Engineer: The binder covers a patch of helices and an adjoining loop on a carrier domain-containing protein from Actinomycetes.

The target sequence is: MADVDMTDVDMADGVVLAEWCDVLDVDAPSADDDFFELGGNSLLAVTLIERIESRLGVEVPLEQFFVDGRLGTLLDSARSAGAR

The starting minibinder, 94 residues long, is: SPILKSFEFEKEVDVEKIKNRVKEIAEEVLGKIEVVNKAPGLVFFKHKGKLVVILWIFKEKGKIVVEILVSDKEKGEEIAKKLEKYMKEYKKLQ

Structure prediction before any mutation:
């Protein structure tokens, strides 16, 4: 990731965390938390991903999130998408 | 906002039968539907390249859950109503 501004990575994390907390109505997220175990469903998952994509201007793989709904995986996906 | 219909079953469901019926109903309303199997139990239904239905069948707490998420665009309310009717009948006959 040559020339990637660390501020861009912090911004991506901030957006993901904010939308995660808002969609699930939680306030202490951990990277090991699973979206669907915390009460998420397919509607909330699509809502979350669309909000992240809108705010960051990136594409985040929705199908991967259905397979692995952990916050840490989502953070990784958003960081990777934003590096483009 | 998309329309979610969710159904719980005590027994395994016929995934292919449900998938085929979702395709048929969406085609009846919209015309040609592309079916994309994204992962086990996860199927995307597209019309003209746009995602119109997500079918997600998974196990949770010993039950089988069928979630059907329908885009609220392009006659989504009509599709959701027809899918709900089908799934209620499917459940009654199981």
């Amino acid at each position: 990731m040559a020339d990637v501004d660390m501020t861009d990575v912090d911004m991506a994390d901030g957006v993901v965390l904010a939308e995660w907390c808002d969609v699930l109505d939680v306030d202490a997220p951990s990277a090991d938390d699973d979206f669907f175990e915390l009460g998420g469903n397919s509607l909330l998952a699509v809502t979350l991903i669309e909000r992240i994509e809108s705010r960051l201007g990136v594409e985040v793989p929705l199908e991967q999130f259905f397979v692995d709904g952990r916050l840490g995986t989502l953070l990784d996906s958003a960081r990777s998408a934003g590096a483009r | 906002s998309p329309i979610l219909k969710s159904f719980e079953f005590e027994k395994e469901v016929d995934v292919e039968k449900i998938k085929n019926r979702v395709k048929e109903i969406a085609e009846e309303v919209l015309g040609k539907i592309e079916v994309v199997n994204k992962a086990p139990g996860l199927v995307f239904f597209k019309h003209k390249g746009k995602l119109v239905v997500i079918l997600w069948i998974f196990k949770e707490k010993g039950k089988i859950v069928v979630e059907i998420l329908v885009s609220d665009k392009e006659k989504g309310e009509e599709i959701a109503k027809k899918l709900e009717k089908y799934m209620k009948e499917y459940k009654k006959l199981q």

What does that patch offer?

Analyst: The target presents hydrophobic Phe36, Leu43, Val46, Leu62, Phe66 and Val67 alongside Gly40, Asn41, Ser42 and acidic Glu63. The binder meets them mainly with its strands. All structures and outcomes here come from computation, not experiment.

Engineer: Take glutamate in place of Ile54, which grazes target Val46 and Leu62 from the binder's fourth strand. Is this mutant a weaker or stronger partner?

Analyst: Far weaker, the prediction says, than the starting design, our reference until something beats it. No reliable bound arrangement emerges, probably because burying a charge beside hydrophobic residues is costly.

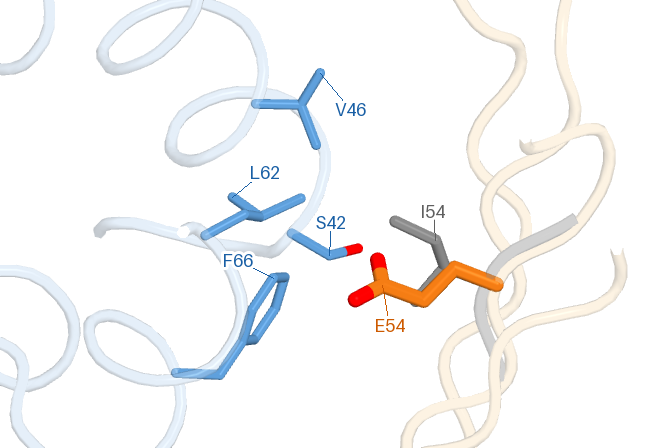
Glutamate (orange) in place of Ile54 (gray), overlaid on the reference pose, with target Ser42, Val46, Leu62 and Phe66 in blue. In every panel, a dashed line is a polar contact in that particular model; the description keeps to bonds found in a majority of the models.

Engineer: On the same strand, Trp56 rests against target Phe36 and Phe66. Does glutamine in its place give a tighter hold?

Analyst: Seemingly not; the predicted grip loosens greatly, and the binder's placement is uncertain. Glutamine may be too small to cover both rings.

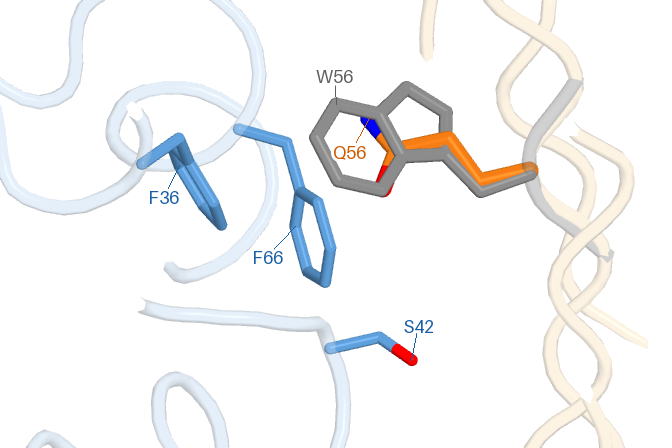
Glutamine in place of Trp56, overlaid on the reference pose, with target Phe36 and Phe66.

Engineer: Pro2, in a binder loop, touches target Leu43. Is glutamate in its place enhancing, neutral or detrimental?

Analyst: Strongly detrimental to computed affinity, with no dependable pose. That leucine presumably prefers a nonpolar neighbour, and proline's rigidity may also matter.

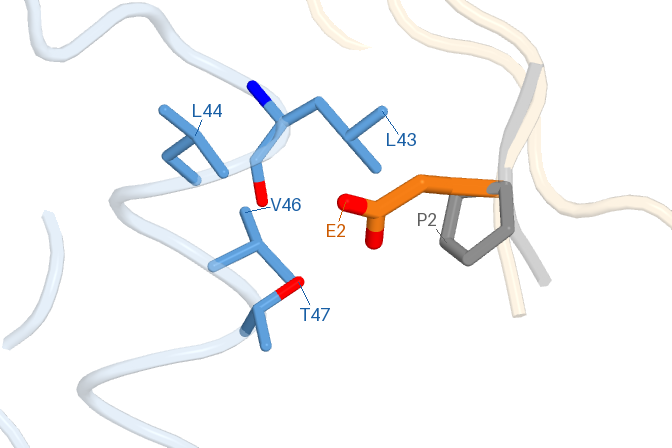
Glutamate in place of Pro2, overlaid on the reference pose, near target Leu43.

Engineer: Leu69, on the binder's fifth strand, meets target Ser42, Leu43 and Val46. Does valine in its place reduce the hold?

Analyst: Yes, the modelled hold is reduced, and no clear docking emerges. Valine is also hydrophobic, but probably too short to span those residues.

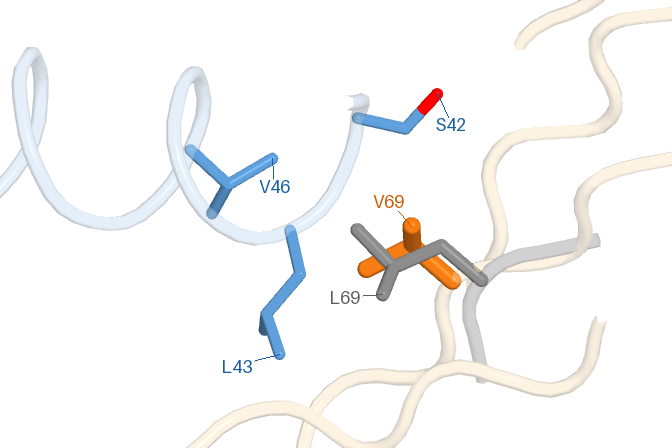
Valine in place of Leu69, with target Ser42, Leu43 and Val46.

Engineer: Lys38, on the binder's second strand, lies against target Glu63. Should a mutant with leucine there bind worse?

Analyst: No, it is expected to bind far better, and becomes the reference. Leucine still touches Glu63. Binder Lys46 gains a salt bridge to that glutamate and binder Phe44 reaches target Phe66, though binder Leu4 loses target Asn41. A compact, uncharged side chain may let its neighbours settle closer.

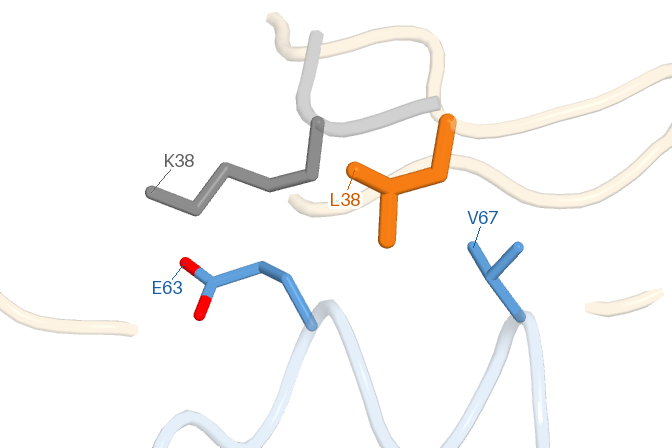
Leucine in place of Lys38, with target Glu63 and Val67.

Engineer: Glu67, on the binder's fifth strand, hydrogen-bonds to the side chain and backbone of target Ser42. Is binding impaired by arginine in its place?

Analyst: Yes, severely in the prediction, which finds no convincing pose. Arginine donates hydrogen bonds, so it likely cannot replace glutamate as an acceptor.

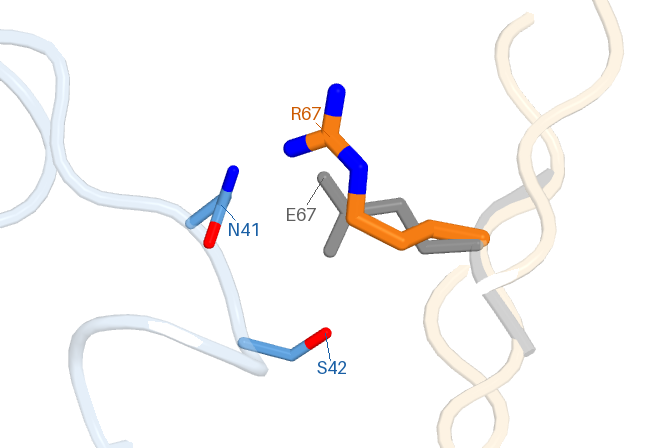
Arginine in place of Glu67, overlaid on the reference pose, with target Asn41 and Ser42.

Engineer: Ser71, in a binder loop, has no lasting target contact. Does leucine in its place make a weaker or stronger partner?

Analyst: Stronger, as modelled, and this mutant becomes the reference. Leucine reaches target Val46, plausibly extending the hydrophobic interface.

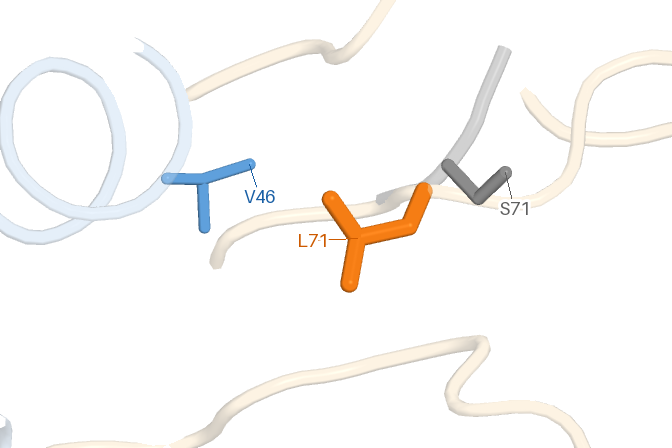
Leucine in place of Ser71, with target Val46.

Engineer: With arginine in place of Leu38, which touches target Glu63, does the binder hold more tightly?

Analyst: Seemingly not; its computed grip loosens sharply. Arginine hydrogen-bonds to target Gln64 and touches Val67 instead, while binder Pro2 loses target Leu43 and binder Phe44 loses target Phe66. The longer side chain may shift the whole binder.

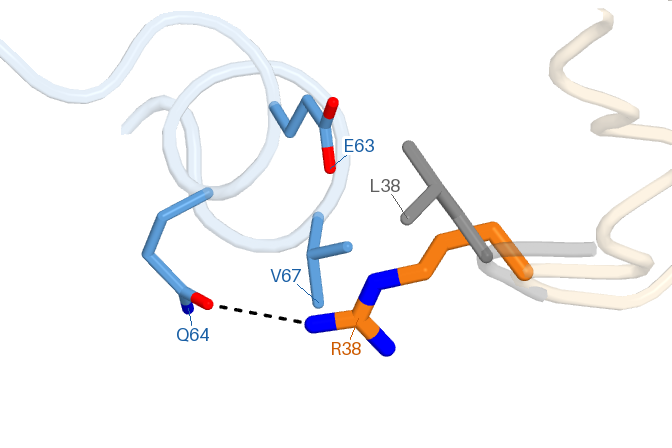
Arginine in place of Leu38, with target Glu63, Gln64 and Val67.

Engineer: Leu42, on the binder's third strand, leans on target Phe66. How would you classify alanine in its place?

Analyst: Highly detrimental to predicted affinity. Alanine makes no consistent contact, and binder Leu71 loses target Val46. A lone methyl group probably leaves a gap beside the ring.

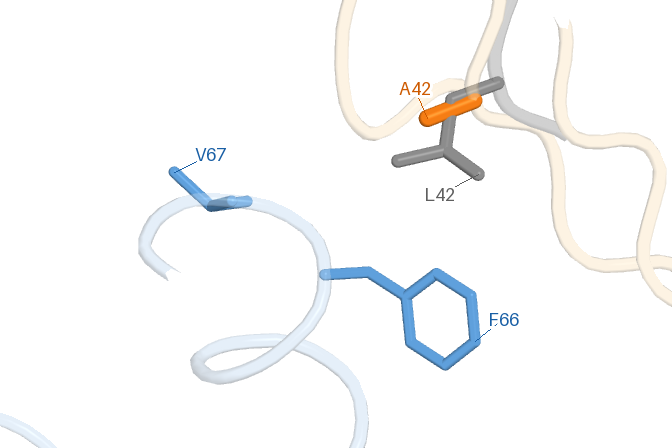
Alanine in place of Leu42, with target Phe66 and Val67.

Engineer: Does glutamine in place of Leu69, against target Ser42, Leu43 and Val46, reduce the binder's hold?

Analyst: Yes, the predicted hold is greatly reduced, with no trustworthy placement. A polar amide likely suits this largely hydrophobic spot poorly.

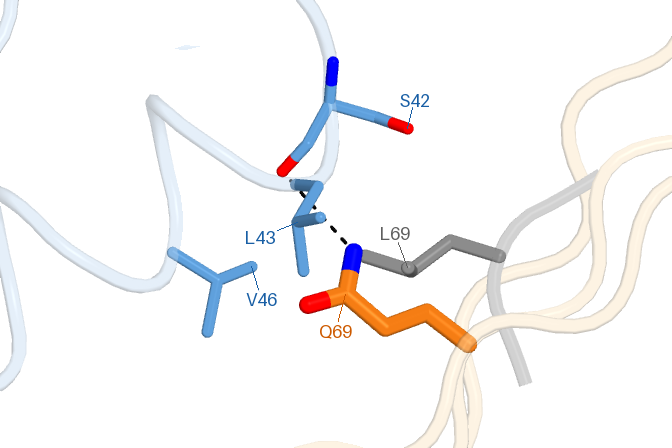
Glutamine in place of Leu69, with target Ser42, Leu43 and Val46.

Engineer: Leu51, on the binder's fourth strand, only brushes target Leu62. Should lysine in its place make binding worse?

Analyst: Yes, far worse than the reference, by prediction. Lysine also just skims Leu62. Binder Leu4 regains target Asn41, but binder Phe44 loses target Phe66, and the salt bridge from binder Lys46 to target Glu63 disappears. The harm seems indirect, perhaps from the new charge disturbing those neighbours.

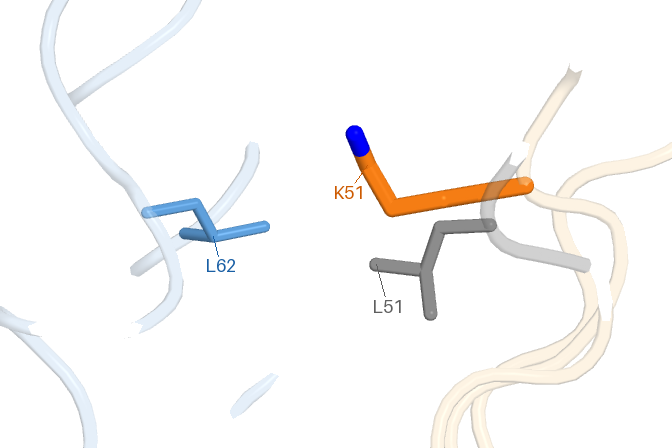
Lysine in place of Leu51, with target Leu62.

Engineer: Is binding impaired by arginine in place of the binder's Trp56, which covers target Phe36 and Phe66?

Analyst: Not at all; predicted binding is enhanced, and the substitution joins the reference. Arginine keeps both contacts, and binder Leu42 gains target Val67. Its long chain and flat guanidinium group can plausibly lie against aromatic rings, perhaps with cation–pi attraction, which shorter, neutral glutamine cannot offer.

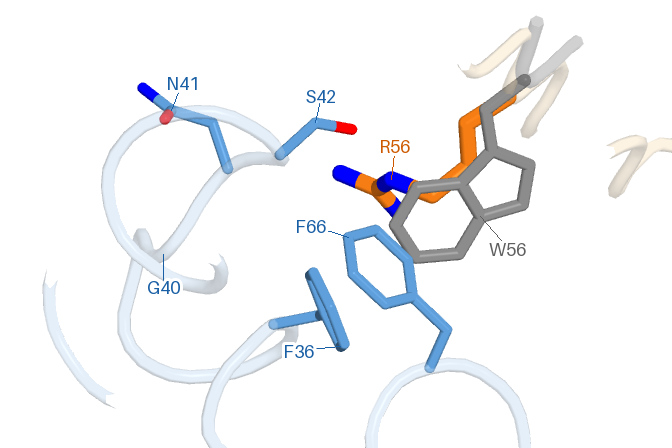
Arginine in place of Trp56, with target Phe36 and Phe66.

Engineer: Does phenylalanine in place of Leu38, next to target Glu63, tighten the binder's grip?

Analyst: Seemingly not; the modelled grip is much looser. The ring touches target Glu63, Gln64 and Val67, but binder Leu42 loses Val67 and binder Phe44 loses target Leu62. Its bulk probably wins contacts at its neighbours' expense.

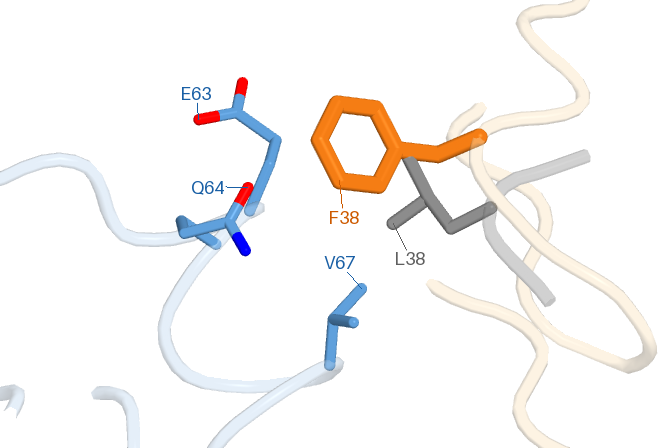
Phenylalanine in place of Leu38, with target Glu63, Gln64 and Val67.

Engineer: Consider histidine in place of the binder's Leu69, amid target Ser42, Leu43 and Val46. Enhancing, neutral or detrimental?

Analyst: Very detrimental, as computed. Histidine keeps those contacts and hydrogen-bonds to Ser42, but binder Glu67 loses its bond to that serine's side chain. Histidine may compete with the glutamate while fitting the hydrophobic surface less well.

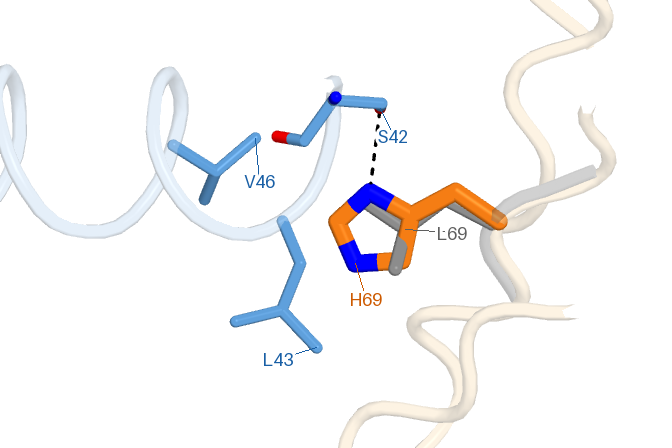
Histidine in place of Leu69, with target Ser42, Leu43 and Val46.

Engineer: Binder Glu67 touches target Asn41 and hydrogen-bonds to Ser42. Does isoleucine in its place reduce the hold?

Analyst: Yes, the expected hold falls steeply, and the pose is unresolved. Isoleucine's side chain, like arginine's, cannot accept those hydrogen bonds, which likely explains both results.

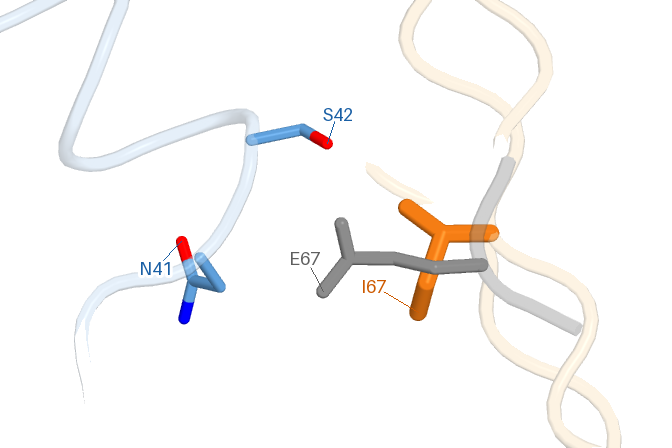
Isoleucine in place of Glu67, with target Asn41 and Ser42.

Engineer: With valine in place of Arg56, which lies across target Phe36 and Phe66, should the binder fare worse?

Analyst: Yes, it is predicted to bind far worse than the reference. Valine misses both rings and merely grazes target Ser42, while binder Leu42 loses target Val67. Reach appears to matter more here than hydrophobicity alone.

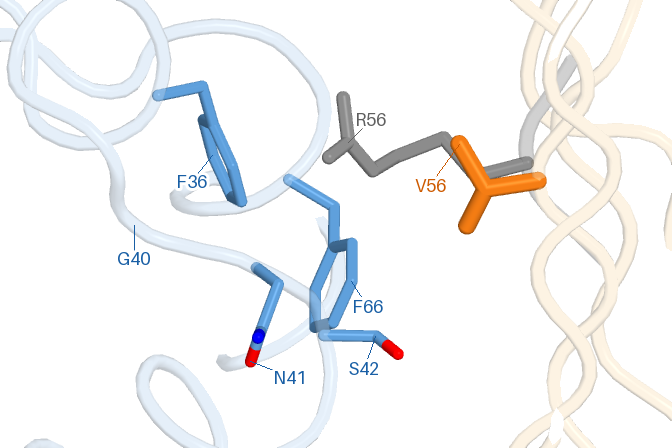
Valine in place of Arg56, with target Phe36, Ser42 and Phe66.

Engineer: Which design ranks highest overall?

Analyst: The one with leucine in place of Lys38, arginine in place of Trp56 and leucine in place of Ser71. Its predicted binding is far better than the starting design's, and its interface is modelled with confidence.

Its sequence is: SPILKSFEFEKEVDVEKIKNRVKEIAEEVLGKIEVVNLAPGLVFFKHKGKLVVILRIFKEKGKIVVEILVLDKEKGEEIAKKLEKYMKEYKKLQ

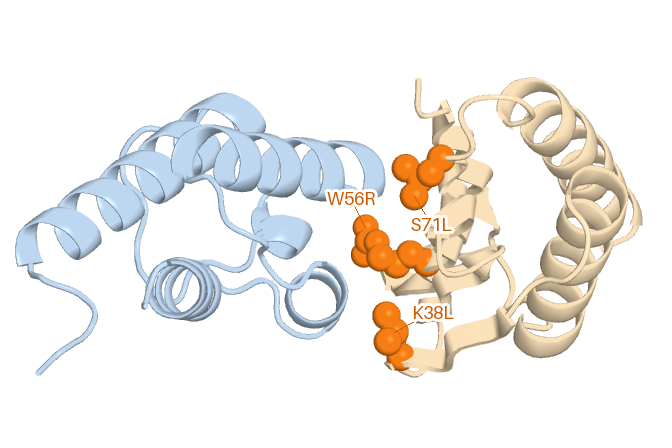
The final complex, with the target pale blue, the binder pale orange and the substituted side chains as orange spheres.

Engineer: So what does this target want from a binder?

Analyst: The predictions favor closely fitted hydrophobic side chains around a polar anchor. That anchor is binder Glu67, accepting hydrogen bonds from target Ser42. Nearby, binder Leu69 covers target Leu43 and Val46, with binder Pro2 and Leu4 also on Leu43. Leucine is favored at binder position 71, although its Val46 contact does not persist in the final model.

Target Phe36 and Phe66 favor a long, flat-ended side chain at binder position 56, arginine ahead of tryptophan, while binder Leu42, Phe44 and Ile54 gather around Phe66. Beside target Glu63, leucine does best of the residues tried at binder position 38, with binder Lys46 supplying the salt bridge.

In the binder, the predictions argue against glutamate at 2 or 54, lysine at 51, short side chains at 42 or 56, long or bulky ones at 38, smaller or polar ones at 69, and losing the acceptor at 67.